# A nanobody interface with the head-to-tail stopper

The target is the head-to-tail stopper from Actinomycetes.

Target sequence: MTFPFPAGETVTVVRAPLVDDGYGNQARDWPAAARTPHDGCAVAQGSRGGEAFTGDRNAVLSDLQVFMRPGADVVATDRLEVRGRTYEVVGEPFDWSSPFTGVRFGTVVYCNRVEG

Starting nanobody, numbered sequentially along the chain: QLQLVESGGGLVQAGGSLRLSCTASGSADAMGWFRQGPGKEREFVAYILIALNRPYYADSVKGRFTISRDNAKNTLYLQMNSLKSEDTAVYYCAAEFRRTGEPPVWGKGTRVTVSS

Predicted structure:
């Protein structure tokens, strides 16, 4: 099953390589980050406190939630570009699918605007 | 506990239309319809991903059935057009949560009979 929304939008995954800091630590090199566009994404406002169905585990306070195609290559240390703005991923992205229907709703990514 | 109450079932001639309603006592992450025809197993009909208002349909009903939701009334609808005798079934509303391990909640069902 596919995501039937009017247009879908492109969300770009921004992934910085790790580089040595000279003291045995690693840091992300954001100027050298790889940028991978993902088409067919849907963007909704982030989770709100007080609505019980997302519960404690999914009650992530975030600016946005992004639905990507199932199996999207996105990890917790990535950033996203959405509508010209940069967001950092919050928590672990997860695939959500129904065990009863086999419907794959997509890879869900919560994110907050980077400093702005 | 979330409760689901279906209505709108009845007797209709082939080629006709019916609209089913399901009123929920609370929120869910996905909601939809299943049906069980005479001598058949319960099967998926349509689902909607609430955060995006994104519908999903079984192949057998695509183009004929439309799922929608009135958020203000917390009510899910299934508009059934071009009904066929094989659409005869008890239709069940279901609600699903993105929390891991939480089973779906079912309504008691509403009967639809399509006469030739």
């Amino acid at each position: 099953m596919t995501f039937p929304f009017p247009a879908g939008e492109t969300v770009t995954v921004v992934r910085a390589p790790l580089v040595d800091d000279g003291y045995g630590n690693q840091a992300r090199d954001w100027p050298a980050a790889a940028r991978t566009p993902h088409d067919g994404c849907a963007v909704a406002q982030g989770s709100r406190g007080g609505e019980a169905f997302t519960g404690d585990r999914n009650a992530v306070l975030s600016d946005l939630q992004v639905f990507m195609r199932p199996g999207a290559d996105v990890v917790a240390t990535d950033r996203l570009e959405v509508r010209g703005r940069t967001y950092e991923v919050v928590g672990e992205p997860f695939d959500w699918s129904s065990p009863f229907t086999g419907v794959r709703f997509g890879t869900v990514v919560y994110c907050n605007r980077v400093e702005g | 506990q979330l409760q689901l109450v279906e209505s709108g079932g009845g007797l209709v001639q082939a080629g006709g239309s019916l609209r089913l309603s399901c009123t929920a006592s609370g929120s869910a992450d996905a909601m939809g319809w299943f049906r069980q025809g005479p001598g058949k197993e319960r099967e998926f009909v349509a689902y909607i991903l609430i955060a995006l208002n994104r519908p999903y349909y079984a192949d057998s009903v695509k183009g004929r059935f439309t799922i929608s939701r009135d958020n203000a009334k917390n009510t899910l609808y299934l508009q059934m057009n071009s009904l066929k005798s094989e659409d005869t079934a008890v239709y069940y509303c279901a609600a699903e949560f993105r929390r891991t391990g939480e089973p779906p909640v079912w309504g008691k069902g509403t009967r639809v009979t399509v006469s030739s």

All structures and changes in binding described here are computed, not measured.

## The surface around target W96

Trial 1 makes three binder edits: S to M at position 27, P to S at position 55 and R to K at position 98. S27 rests on target F53, P55 has no lasting contact, and R98 hydrogen bonds to target Q65 and Y110 while lying against F94 and W96. The prediction flags these edits as roughly neutral for affinity. M27 only grazes target T54 and S55 stays free, but K98 keeps the arginine's partners and adds target V108. Lysine, also long and positively charged, apparently does the same job. The starting design remains the parent, the running best on which edits are made.

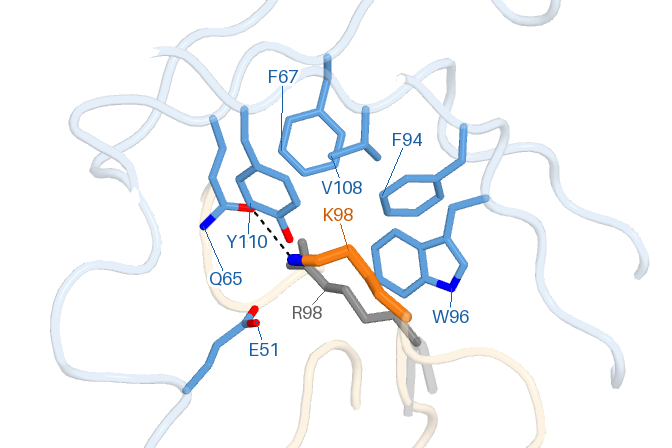
R to K at position 98, with the old side chain gray, the new one orange and target residues, including Q65, W96 and Y110, blue. Here and below, any dashes link polar atoms that lie close in one sampled model; the description keeps to bonds found in a majority of the models.

Trial 2 changes A to L at position 30, where the alanine touches target W96 and F105. Owing to this edit, the modelled complex strengthens. Leucine meets the same rings and probably covers them more fully. Elsewhere, binder P103 gains target F100 and binder Y47 loses target F105. This variant becomes the parent.

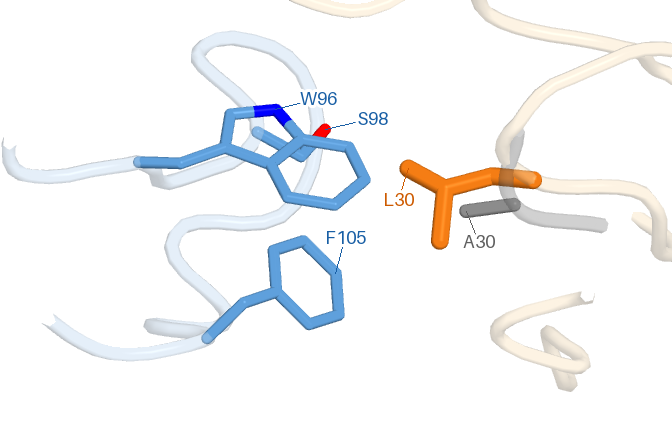
A to L at position 30, beside target W96, S98 and F105.

Trial 3 changes R to M at position 98, replacing the side chain bonded to target Q65 and Y110. Against the target, the variant shows a predicted loss in affinity. Methionine lies among target F67, F94, W96 and V108, but in this pose the added nonpolar contact seems not to repay the lost hydrogen bonds.

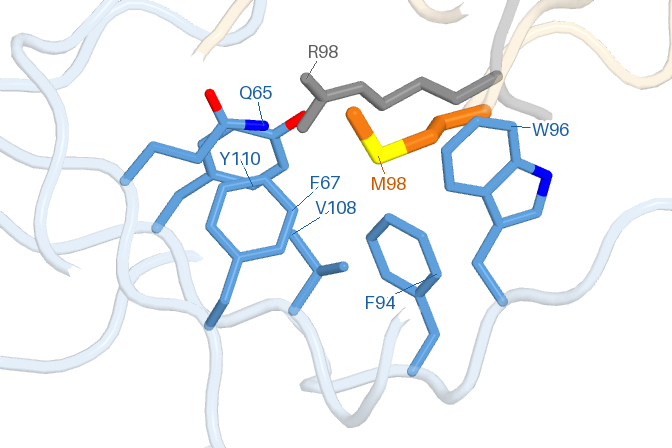
R to M at position 98, among target Q65, F67, F94, W96 and Y110.

Trial 4 repeats R to M at position 98, adding A to S at position 28 and E to R at position 102. A28 and E102 only brush target F53 and F100, respectively. This variant is expected to be a much weaker binder than the parent. The pose shifts, M98 holds only target F67 and W96, and neither S28 nor R102 finds a stable partner. The two added edits cannot be separated as causes of the further loss.

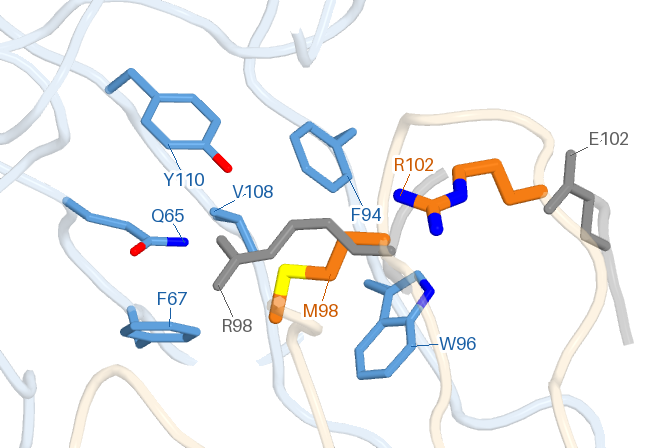
R to M at position 98 and E to R at position 102, with target F67, F94 and W96.

## The flanks and centre of the site

Trial 5 changes R to Q at position 54, which lies against target M1 and F5. Under this edit, computed affinity hardly moves. Glutamine makes no persistent contact, suggesting that the arginine gains little from this largely nonpolar N terminus. The parent is retained.

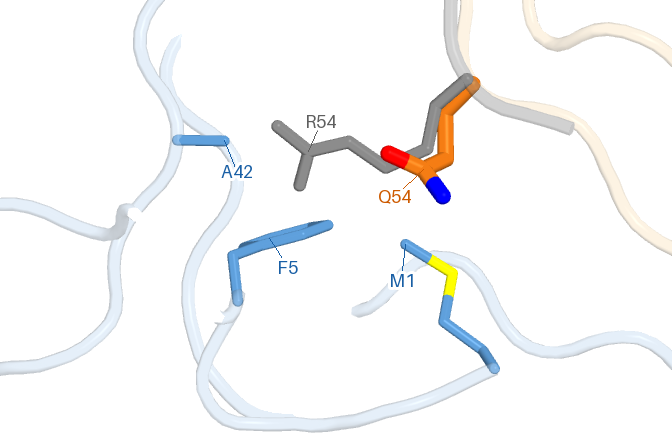
R to Q at position 54, near target M1, F5 and A42.

Trial 6 changes F to Y at position 97, whose ring meets target F53. With this edit, predicted binding goes down. Tyrosine contacts target R57 instead, perhaps because its hydroxyl favors a more polar setting at the expense of the aromatic pairing.

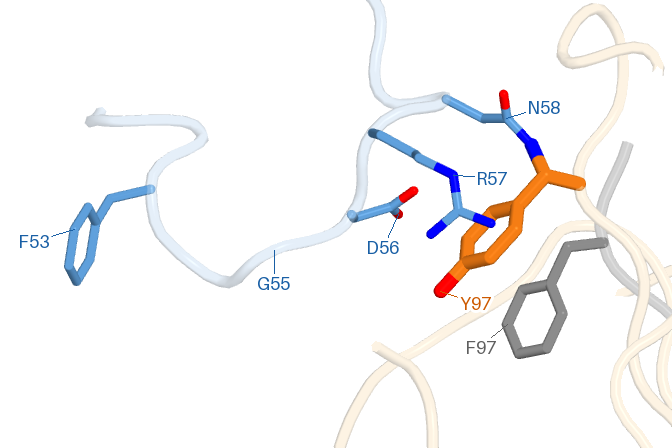
F to Y at position 97, beside target F53 through N58.

Trial 7 changes A to Y at position 51, where the methyl group sits on target F67. The calculation flags a possible large loss of affinity. No reliable pose emerges, so new contacts cannot be assigned, although a bulky ring may simply lack room here.

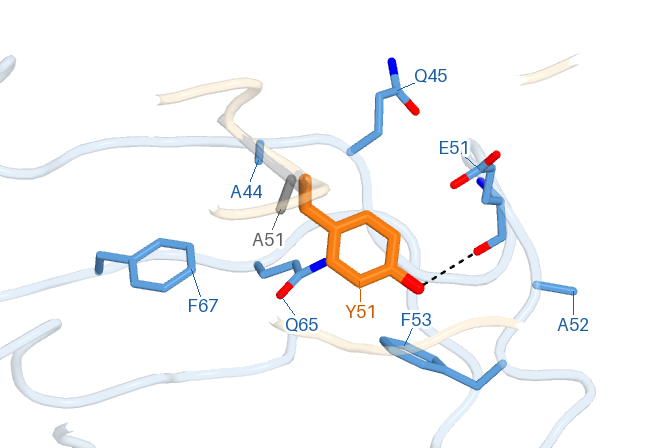
A to Y at position 51, with target A44, Q65 and F67.

Trial 8 combines L to A at position 30, A to P at position 51 and R to P at position 98. The old residues together cover target F67, F94, W96 and F105 and bond to Q65 and Y110. Owing to these edits, the modelled complex weakens sharply, and the binder cannot be placed with confidence. Lost side-chain contacts and proline's backbone constraints could both contribute.

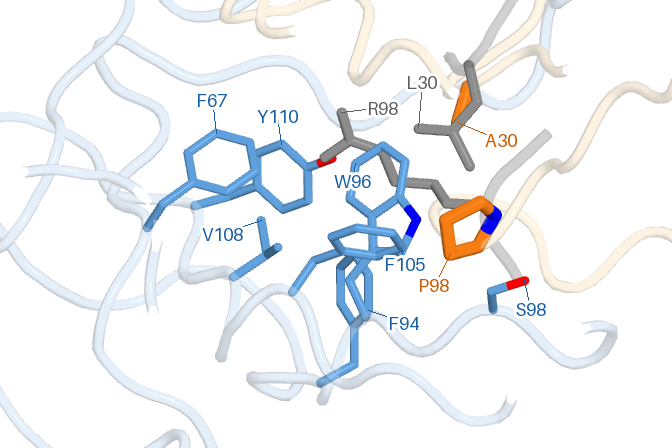
R to P at position 98 and L to A at position 30, with target F94, W96 and F105.

Trial 9 makes L to G at position 30, R to G at position 54 and E to R at position 96. L30 touches target W96 and F105, R54 touches target M1 and F5, and E96 bonds to target S98 while resting on F100. The variant shows a large predicted loss in affinity and has no dependable pose. Removing two side chains and reversing an interface charge are plausible causes, but none is isolated.

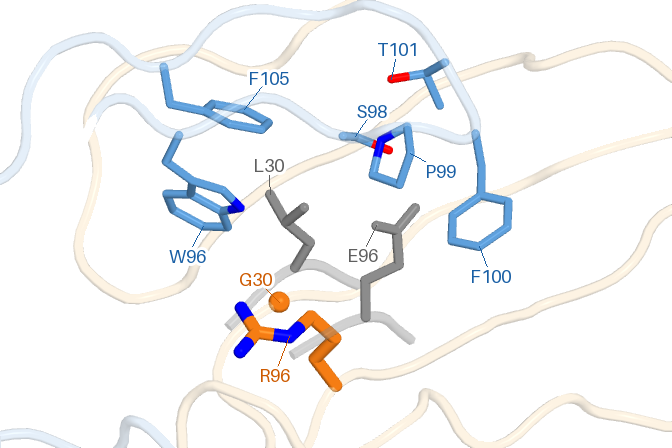
E to R at position 96 and L to G at position 30, laid onto the parent's pose beside target W96, S98, F100 and F105.

## The binder's third hypervariable loop

Trial 10 changes T to A at position 100, which only skims target R57. The variant is predicted to be a weaker binder than the parent. A100 has no regular partner, while binder R99 loses target F94 and binder P103 loses target F100. The threonine may therefore act indirectly, by shaping the loop.

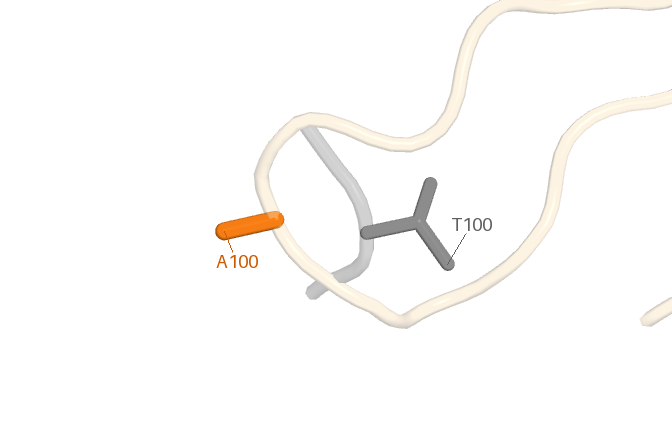
T to A at position 100, with the old binder laid onto the new pose and no target residue near enough to draw.

Trial 11 changes R to A at position 99, which leans on target F94. Under this edit, computed affinity moves steeply downward. Alanine makes no lasting contact, and binder P103 again leaves target F100. Arginine probably supplies both the reach to meet an aromatic ring and support for the loop.

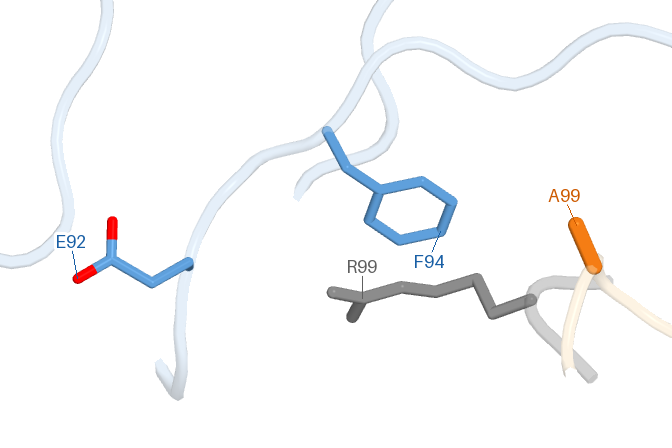
R to A at position 99, near target E92 and F94.

## The target's N terminus, aromatic strands and F100 loop

Trial 12 combines L to V at position 30, R to L at position 54 and R to M at position 98. In the parent, L30 covers target W96 and F105, R54 meets target M1 and F5, and R98 bonds to target Q65 and Y110. With these edits, predicted binding goes up. The pose shifts: V30 keeps both rings, L54 settles against target F3, F5 and P6, and M98 contacts target F67, F94, W96, F105 and V108. Binder Y47 gains a hydrogen bond to target S98, while binder D29 and L49 leave target W96 and binder A51 leaves target F67. Together the edits appear to seat nonpolar side chains better on two nonpolar patches. All three pass into the new parent.

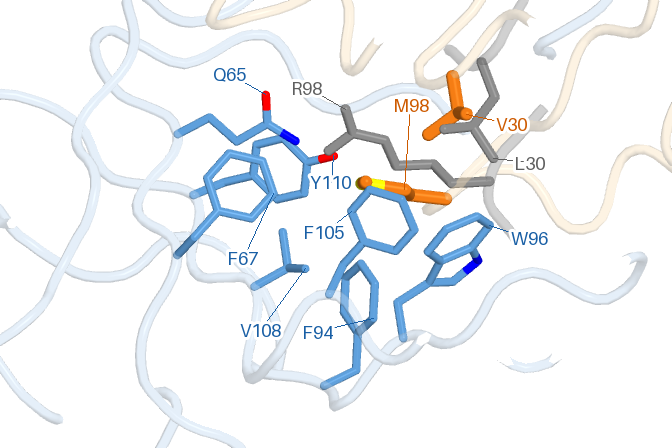
R to M at position 98 and L to V at position 30, with target F67, F94, W96, F105 and V108.

Trial 13 makes V to A at position 30, M to R at position 98 and T to S at position 100. V30 and M98 share target W96 and F105, while T100 now has no stable contact. The prediction flags a large loss of affinity. A30 still touches both rings and R98 regains its hydrogen bonds, but the pose shifts and binder Y47 loses target S98. The combination seems to undo the parent's seating.

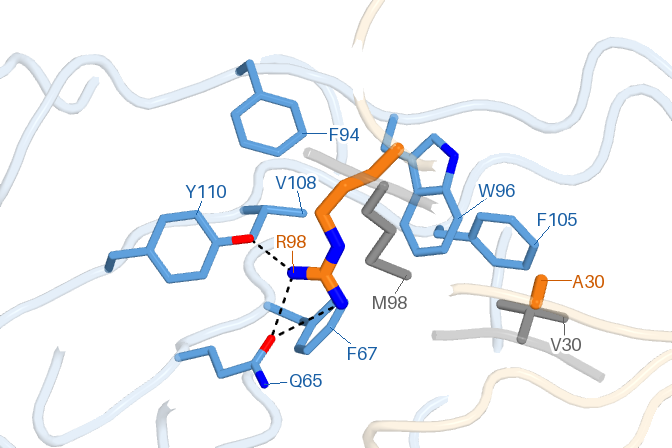
M to R at position 98 and V to A at position 30, with target Q65, W96, F105 and Y110.

Trial 14 makes M to R at position 98 alone, removing methionine from the target's aromatic cluster. Owing to this edit, the modelled complex weakens. Arginine bonds to target Q65 and Y110 but gives up F67, F105 and V108 as the pose shifts. Methionine is thus favored alongside binder V30 and L54, although it was disfavored in trial 3, so its value apparently depends on those companions. The larger loss in trial 13 suggests an added cost from binder A30, S100 or both.

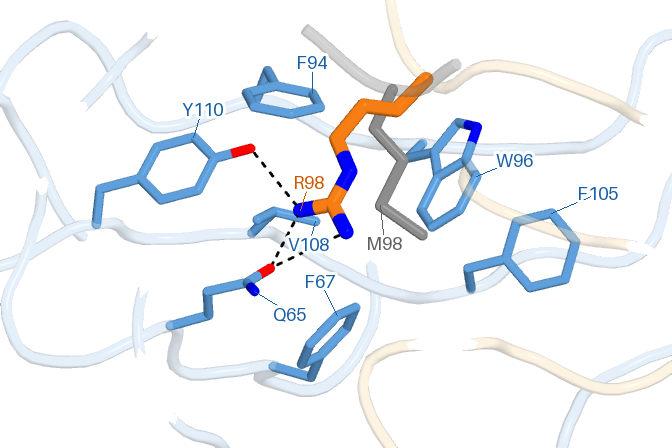
M to R at position 98, among target Q65, F67, W96, F105 and Y110.

Trial 15 changes E to D at position 96. The glutamate lies against target W96 and S98 through F100, hydrogen bonding to S98 and the backbone of F100. The variant shows a large computed loss in affinity. Aspartate still touches target W96, P99 and F100 but makes neither bond, probably because its carboxylate falls one methylene short.

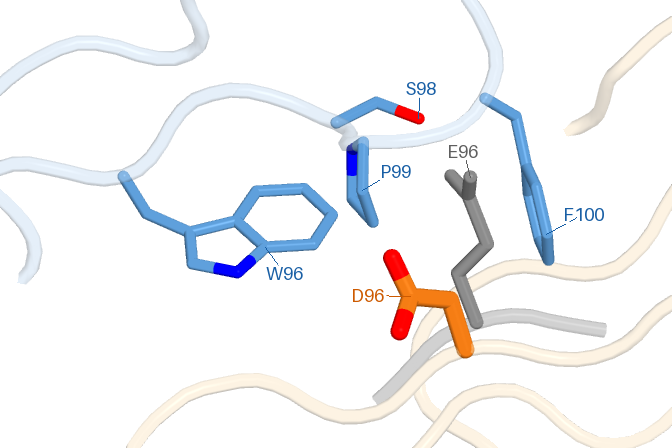
E to D at position 96, beside target W96, S98, P99 and F100.

Trial 16 changes V to F at position 30, which sits against target W96 and F105. This variant is expected to be a far weaker binder than the parent. Phenylalanine meets the same rings, but binder F34, Y47 and L49 lose their packing against target T101, S98 and F3, respectively. Its bulk may prop the surfaces apart.

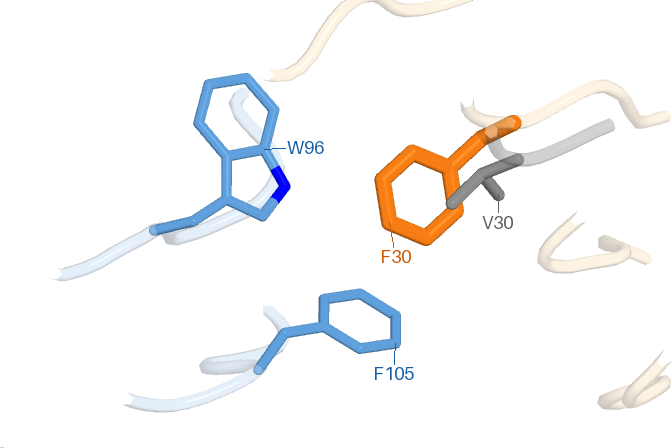
V to F at position 30, beside target W96 and F105.

## The interface as a whole

The best design comes from trial 12 and differs from the start by A to V at position 30, R to L at position 54 and R to M at position 98. Its predicted binding is far better than that of the start, although confidence in the modelled interface is only moderate.

Final sequence: QLQLVESGGGLVQAGGSLRLSCTASGSADVMGWFRQGPGKEREFVAYILIALNLPYYADSVKGRFTISRDNAKNTLYLQMNSLKSEDTAVYYCAAEFMRTGEPPVWGKGTRVTVSS

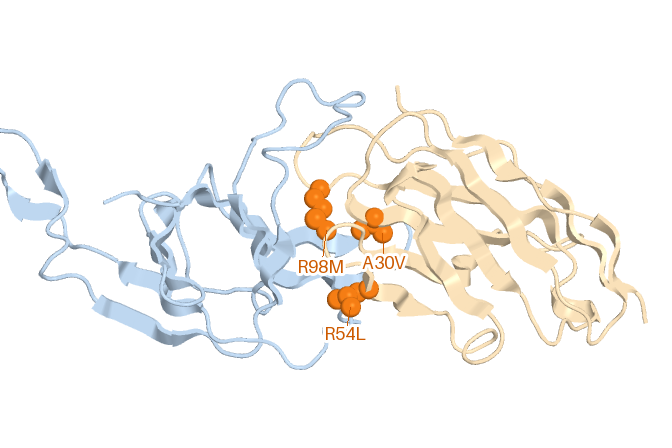
The whole final complex, with the target pale blue, the binder pale orange and side chains that differ from the start as orange spheres.

The predictions favor nonpolar side chains of moderate size on the target's aromatic surface. Binder position 30 suits valine or leucine against target W96 and F105. Methionine at position 98 fills the neighboring cluster when accompanied by V30 and by L54, which covers target F3, F5 and P6. With binder L30 and R54, a hydrogen-bonding arginine is preferred at 98. Binder position 96 calls for glutamate's full length to reach target S98 and the F100 backbone, with binder Y47 adding a bond to the same serine. Binder F97, R99 and T100, tested singly only in the earlier parent, also appear worth keeping.

The predictions disfavor bulky rings at binder positions 30 and 51, a shorter acid at 96, tyrosine at 97 and alanine at 99 or 100, as well as combinations that put glycine or proline at several contact positions.